Designing a minibinder against the regulator YhcF

The methionine at the very start of the target chain was the landmark of this site, leading into a short strand whose edge was available for backbone pairing. The target was YhcF, a GntR-family DNA-binding transcriptional regulator from Actinomycetota, and the binder was a 67-residue miniprotein.

The target sequence, possibly a single domain, was: MLLRLDDRDTAPLHEKIAAGLRRALAAGDLGVGERLPSARELGSSLGVNMHTVLRAYAQLADEGLVSMRRGRGVTVLAAGPDRAELHHRIRALVDEARRLGIEHEELVVMIEEAR

The starting binder was: MELTEENGRPVAAELLRARRAHPRDRVALFVRIRRDGRRVAEPLSLSPRDATEEAAERAVRAALRLQ

Co-folded model of the target and the binder:
């Protein structure tokens, strides 16, 4: 997959990176469950500060398209906004279950019963 | 060795696109390599200077040795 930032585009670099990754997701070039390169590695390849890449990854995470987990890197959650919204709601559900002291296995049973 | 992305697209075609990019553009190539139908490395980010198949192979082999 090729990520190209058009120099003639006046948008901030972090926005160009995020937009390029959104296009790759929509085109099927990046699939759900795939890992992205580290912010350090991608920054080195693009010749941009790794914090610019982290900002782009954080923007995609806020949109529900990727997961940023400490120590786990960046992973694709959804190819578009409809699936991203579902993943966002699932994360909210998991967080609520944790606050209520509901174990992972119990939550799975609850989901199975709601089918 | 023919390098292909996990989706079956030739890395050589992506390298050609990277070499033809406007000189002032910033480019990175994400590479997921398969060998004998099996994934052999984590996704790599390659710069335009790795725009030849031989240079990409060297980068992939170097990354594999670090794992």
């Amino acid at each position: 997959m090729l990520l190209r930032l058009d120099d003639r585009d006046t948008a901030p670099l972090h926005e160009k990176i995020a937009a390029g990754l959104r296009r790759a997701l929509a085109a099927g070039d990046l699939g759900v469950g795939e890992r992205l390169p580290s912010a350090r590695e991608l920054g080195s390849s693009l010749g941009v500060n790794m914090h610019t890449v982290l900002r782009a990854y954080a923007q995609l995470a806020d949109e529900g398209l990727v997961s940023m987990r400490r120590g786990r890197g960046v992973t694709v959650l959804a190819a578009g906004p409809d699936r991203a919204e579902l993943h966002h709601r699932i994360r909210a559900l998991v967080d609520e279950a944790r606050r209520l002291g509901i174990e992972h296995e119990e939550l799975v049973v609850m989901i199975e019963e709601a089918r | 060795m023919e390098l292909t992305e996990e989706n079956g697209r030739p890395v050589a075609a992506e390298l050609l696109r990277a070499r033809r990019a406007h000189p002032r553009d910033r480019v990175a190539l994400f590479v997921r390599i398969r060998r004998d139908g099996r994934r052999v490395a984590e996704p790599l980010s390659l710069s335009p200077r790795d725009a030849t198949e031989e240079a990409a192979e060297r980068a992939v082999r170097a990354a594999l040795r670090l794992q």

Structures and outcomes alike were computed, not measured, with each swap's effect inferred from the predicted interface.

At the outset, the binder's first strand ran alongside that target strand, with binder R26, A28 and F30 making backbone hydrogen bonds to target L5, L3 and M1, respectively. The F30 ring lay among target M1, L3, L21, P37 and L42. Salt bridges flanked this core, joining binder R24, D25 and R32 to target D7, R4 and E34. Every swap below was in the binder, and each design was built on and compared with the best so far, the baseline.

The first design, R39L+A59R, ranked far better than the start. In the second helix, A59 had made no stable contact, whereas the longer, positive arginine formed a salt bridge with target E41. Position 39, on the second strand, had no lasting contact as either residue. Binder H22, F30 and P43 also gained packing against target R4, L30 and L36, respectively. The bridge offered a plausible explanation, but neither swap was tested alone, and both entered the baseline.

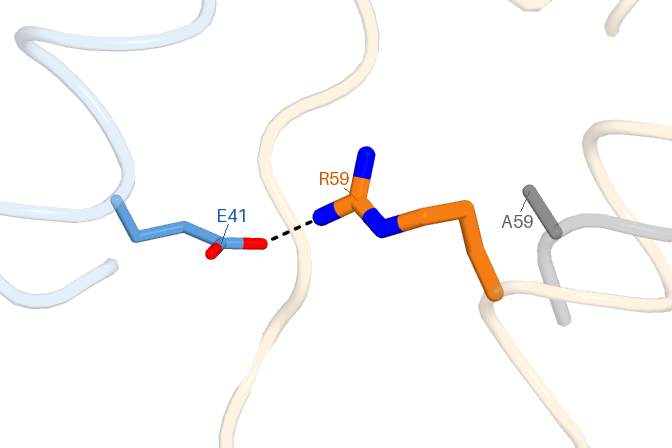
A59R is shown with target E41, with the old side chain in gray, the new one in orange and the target in blue. These views use one predicted model apiece and draw its polar contacts as dashes; a bond that most other predictions lack is treated as absent in the text.

R32E+S47E was predicted to diminish binding sharply. Reversing the charge at first-strand position 32 replaced the salt bridge to target E34 with two acids close together. In the loop after the second strand, S47 had rested against target S45, which the glutamate only grazed, and binder F30 lost target L30. Repulsion probably contributed, though its share was unknown.

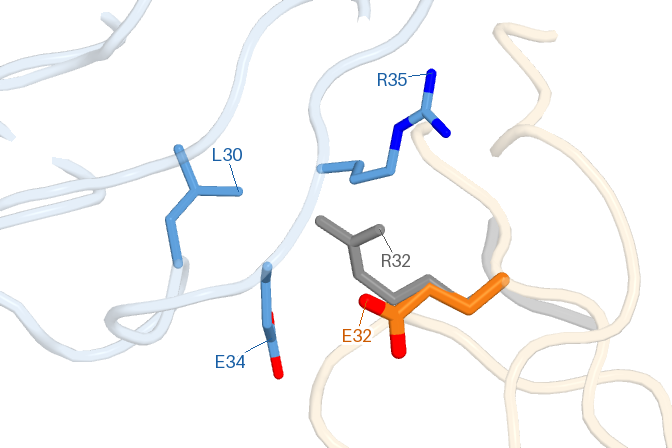
R32E is shown with target L30, E34 and R35.

E42M underperformed badly in silico. This second-strand glutamate had formed a salt bridge with target R35, which neutral methionine could not reproduce. The variant could not be placed reliably on the target, so the lost charge pair was only a likely cause.

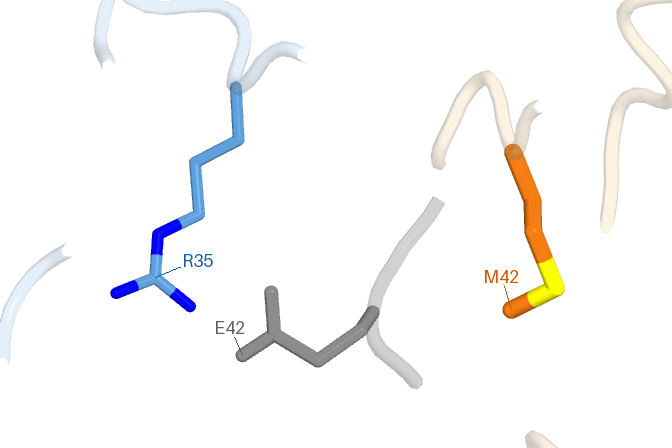
E42M is shown with target R35, the variant laid onto the earlier design's pose.

With S47Y, the design ranked far worse. The small serine had sat against target S45, and an aromatic ring may have been too much for that space. No dependable binding geometry emerged against which to check that idea.

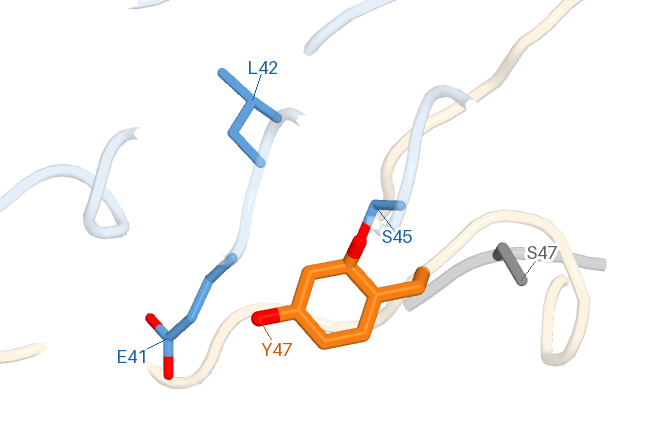
S47Y is shown with target E41, L42 and S45.

E42L brought a large drop in predicted binding. Leucine gave up the bridge to target R35 and found no stable partner in return. Nearby, binder P43 came away from target L36, and binder S45 from target E41 and L42. Together with the methionine result, this suggested that position 42 needed a side chain able to pair with a target charge.

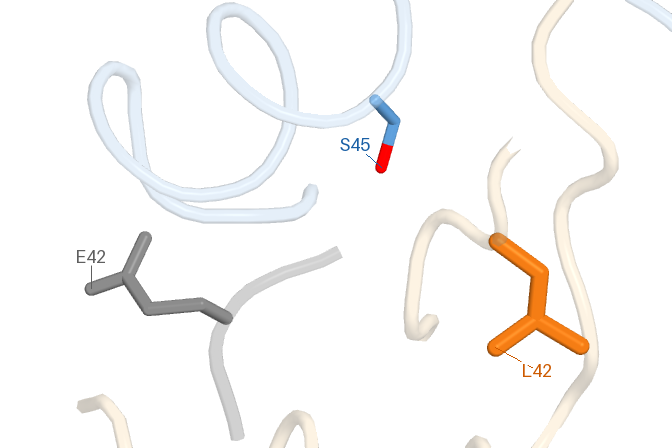
E42L is shown with target S45, the old binder laid onto the new pose.

The pair E14K+L29E ranked far below the baseline. Binder L29, on the first strand, had packed against target L2, while E14 in the first helix just brushed the same residue. Putting a carboxylate against a leucine would be expected to cost hydrophobic contact, but the new complex was too uncertain to interpret, and either swap could have mattered.

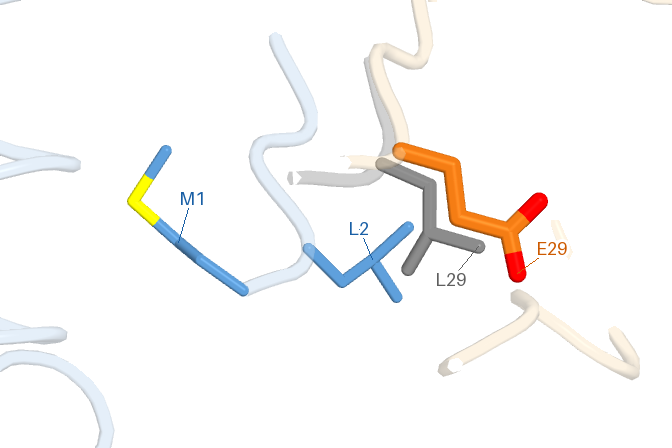
L29E is shown with target M1 and L2.

L15A+L44K also underperformed by a wide margin in silico. On the second strand, L44 had lightly touched target P37 and E41. The lysine settled against E41, while binder R59 lost its bridge to that acid and binder L46 gained a backbone hydrogen bond to target S45. The lysine may have displaced a more useful partner. Position 15 had no persistent target contact either way, although trimming it could have loosened the binder's own fold.

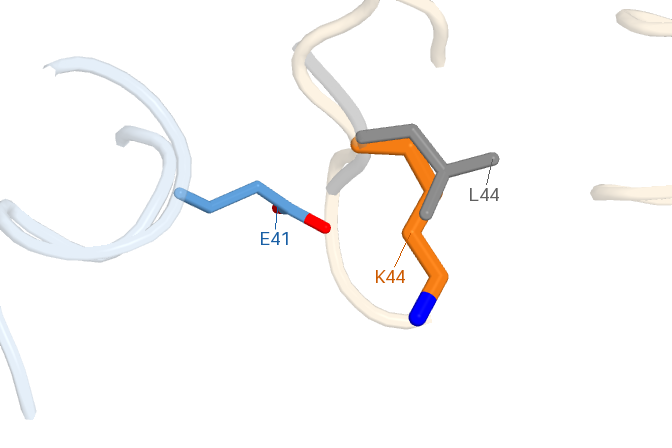
L44K is shown with target E41.

R26Y+R32H was predicted to diminish binding greatly. Binder R26 had lain against target L5 and V48 while hydrogen bonding to the backbone of target L46 and G47, and R32 had paired with target E34. The design thus removed a long, positive side chain from each end of the pairing strand. It yielded no trustworthy pose, and the two effects could not be separated.

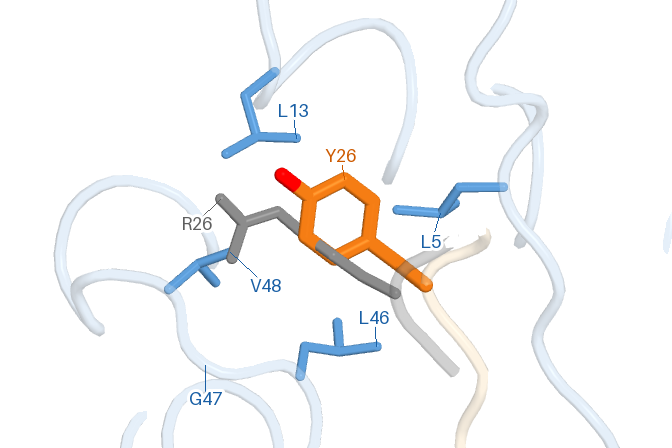
R26Y is shown with target L5, L13, L46, G47 and V48.

P10E ranked better and was carried into the baseline. Neither residue at this first-helix position held a stable target contact, and the only change at the interface was that binder F30 lost target L30. The contacts did not explain the gain. Replacing proline may have suited the helix, but that was conjecture.

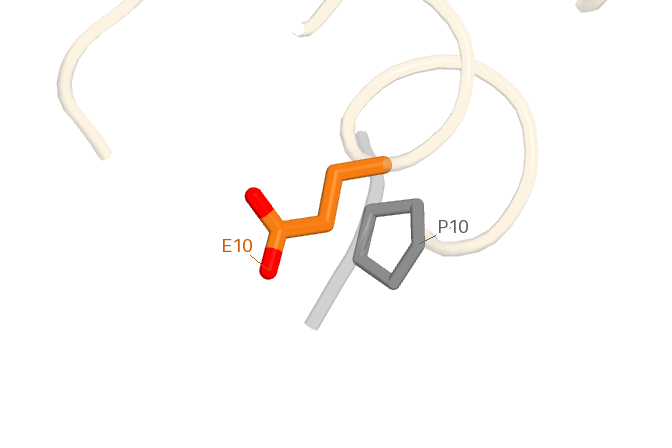
P10E is shown with no target residue close enough to be drawn.

Against this new baseline, S47T ranked worse. Threonine kept the contact with target S45, and the differences appeared around the loop before the first strand. Binder R24 moved from target D7 toward the like-charged R8, and D25 lost its packing on target R4 and its hydrogen bond to the D7 backbone, although binder R26 gained a bridge to D7. How an extra methyl group would cause this was unclear.

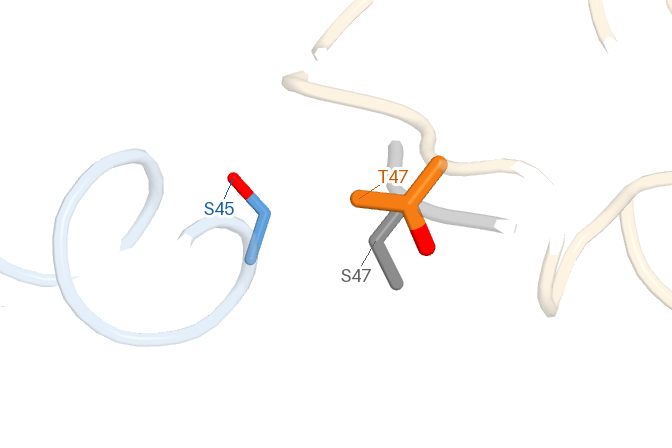
S47T is shown with target S45.

Predicted binding fell steeply with M1P+P43Q. On the second strand, P43 had covered target R35, L36 and P37. Glutamine kept P37 but otherwise lay against target E41, L42 and S45, hydrogen bonding to the E41 backbone and to S45. Meanwhile, binder E42 lost its bridge to target R35, and binder R38 came close to that same positive residue. The swap at the binder's first position removed only a faint contact with target M1. The added hydrogen bonds apparently did not make up for the other changes.

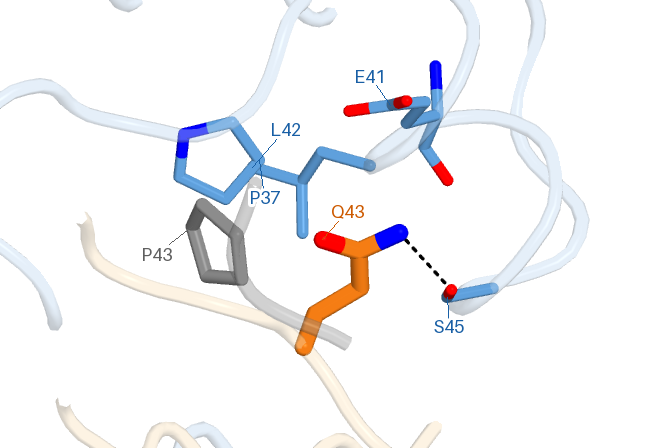
P43Q is shown with target P37, E41, L42 and S45, the old binder laid onto the new pose.

D25E ranked about level with the baseline and was not kept. Both acids at this loop position lay along target R4, L5 and D6 and bridged to R4, despite the negative D6 nearby. The longer one lost the hydrogen bond to the target D7 backbone, and binder R24 and R26 lost some packing, while H22 gained a hydrogen bond to target R4. Keeping the charge may have made this reshuffling tolerable.

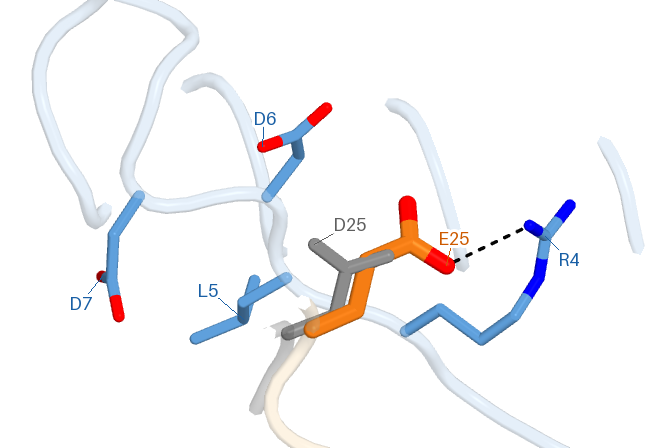
D25E is shown with target R4, L5, D6 and D7.

R26W+P43I heavily underperformed the baseline in silico. Arginine had combined packing on target L5 and V48 with hydrogen bonds to the target backbone, a pattern that a rigid indole would struggle to copy. Isoleucine replaced the compact proline lying on target R35, L36 and P37. With no reliable placement for the variant, neither swap could be singled out.

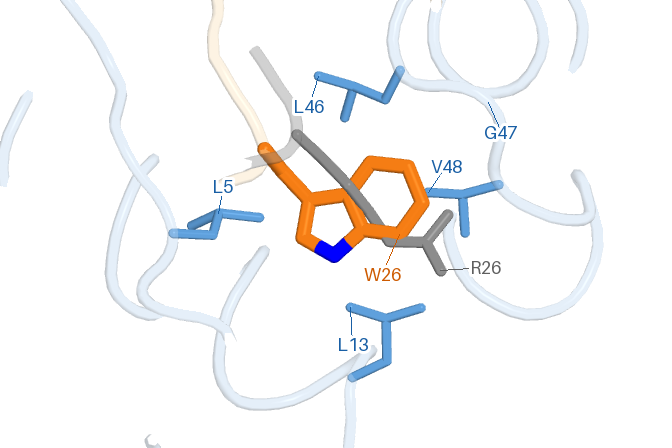
R26W is shown with target L5, L13, L46, G47 and V48.

D25T+R49E was predicted to diminish binding. Threonine still touched target L5 and D6 but lost the salt bridge to R4 and the hydrogen bond to the D7 backbone. In the loop after the second strand, R49 had hydrogen bonded to target S44, including its backbone, whereas glutamate held no lasting contact. Each swap removed polar interactions, so either could have accounted for the decline.

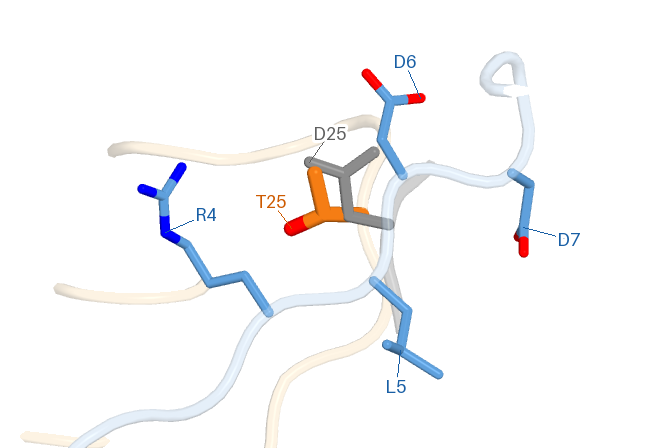
D25T is shown with target R4, L5, D6 and D7.

The double charge reversal R38E+E42R outperformed the baseline in silico and replaced it. Position 42 changed partners, leaving target R35 to pack and form a salt bridge with target E41. Position 38, also on the second strand and previously without a stable contact, now just reached target R35. Binder P43 shifted from target R35 and L36 toward E41, binder A41 gained a backbone-to-backbone hydrogen bond with target R35, and binder R32 gained a bond to the backbone of target D29. The credit belonged to the pair, but the result suggested that position 42 could use either charge, given a partner and suitable neighbours.

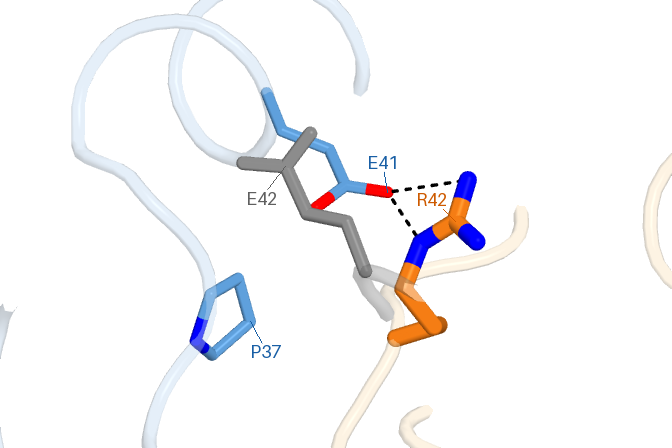
E42R is shown with target P37 and E41, the old binder laid onto the new pose.

D25I+R42K ranked worse than that baseline. Lysine preserved both the packing and the bridge with target E41. Isoleucine still touched target R4 and D6, but lost the bridge to R4, the contact with L5 and the bond to the D7 backbone. This pointed toward the missing acid at position 25, in keeping with the glutamate and threonine designs, although a cost from lysine could not be excluded.

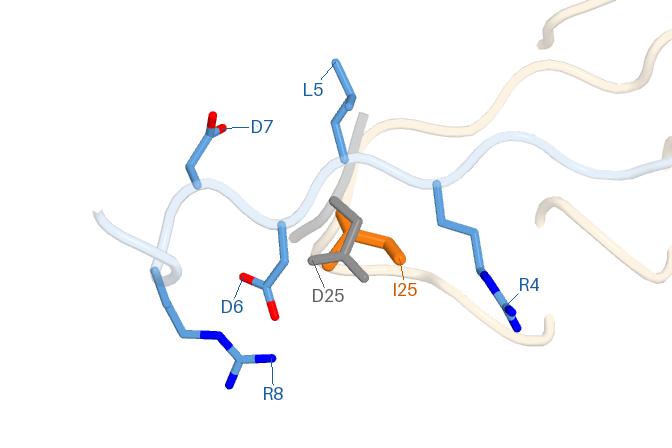
D25I is shown with target R4, L5, D6, D7 and R8.

R26Y, this time alone, was predicted to diminish binding severely. Tyrosine kept the backbone pairing with target L5 and packed against target L5, L13, L46 and V48, but arginine's hydrogen bonds to the backbone of L46 and G47 disappeared. The second strand's contacts also shifted, with binder A41 losing its bond to target R35. Hydrophobic contact thus seemed insufficient at position 26, where arginine supplied both a greasy stem and a hydrogen-bonding tip.

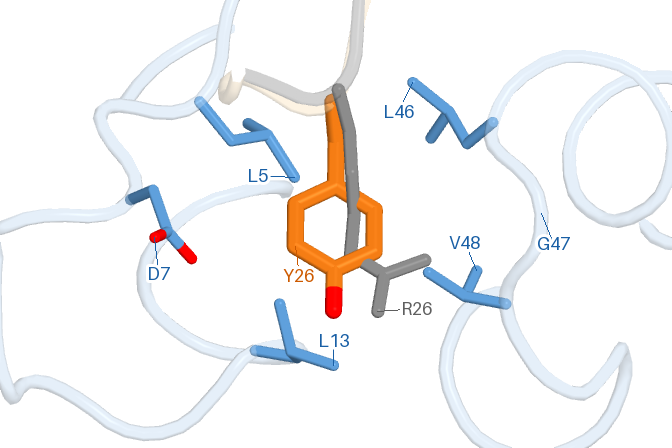
R26Y is shown with target L5, D7, L13, L46, G47 and V48.

A28I+R32K ranked far worse. In the middle of the first strand, isoleucine retained the backbone bond to target L3 and the contact with target L46, and added target S45. Lysine reproduced arginine's interactions with target D29 and E34. The losses lay elsewhere, as binder D25 gave up packing on target R4 and its bond to D7, and R26 left target V48. Extra bulk at position 28 may have nudged the strand out of place, though the contacts did not clearly explain so large a fall.

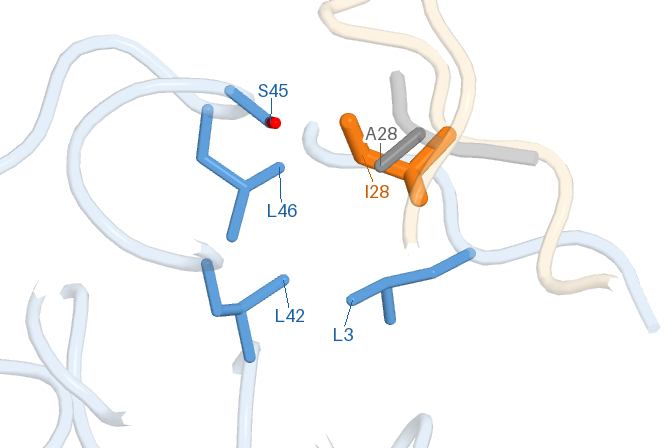
A28I is shown with target L3, L42, S45 and L46.

The best design overall was P10E+R38E+R39L+E42R+A59R, which ranked far better than the start and had a confidently predicted interface.

Its sequence was: MELTEENGREVAAELLRARRAHPRDRVALFVRIRRDGELVARPLSLSPRDATEEAAERRVRAALRLQ

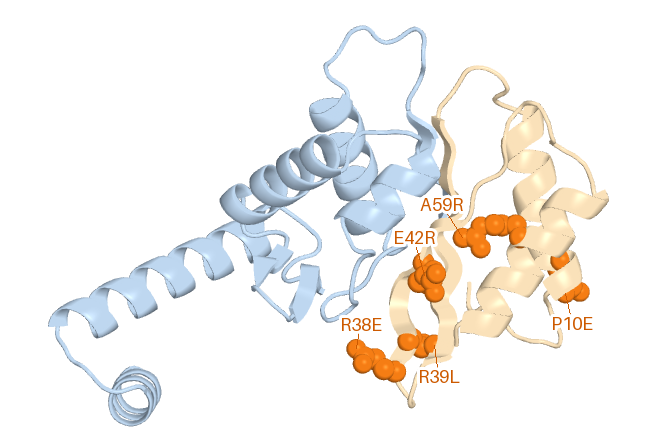
The whole final complex is shown with the target in pale blue, the binder in pale orange and the side chains that differ from the start as orange spheres.

The predictions favored a binder that paired with the target's first strand through positions 26, 28 and 30. Arginine at 26 was the clearest side-chain preference, lying on target L5, L13 and V48 while bonding to the backbone of L46 and G47. The best design also kept a small alanine at 28, an arginine at 32 facing target E34, and F30 in the hydrophobic patch, although that ring was never varied. Around this core, the predictions favored an acid of either length at 25 for target R4, a compact proline at 43, serine at 47, and a charge with a partner at 42, best as arginine facing target E41 in the company of binder E38. Binder E10, L39 and R59 arrived with gains but were not among the final interface contacts.

The changes to avoid, by the same predictions, were aromatic residues at 26, hydrophobic residues at 42 and larger side chains at 47. Paired swaps argued more tentatively against acids at 29 or 32, bulk at 28, and removing the charge at 25.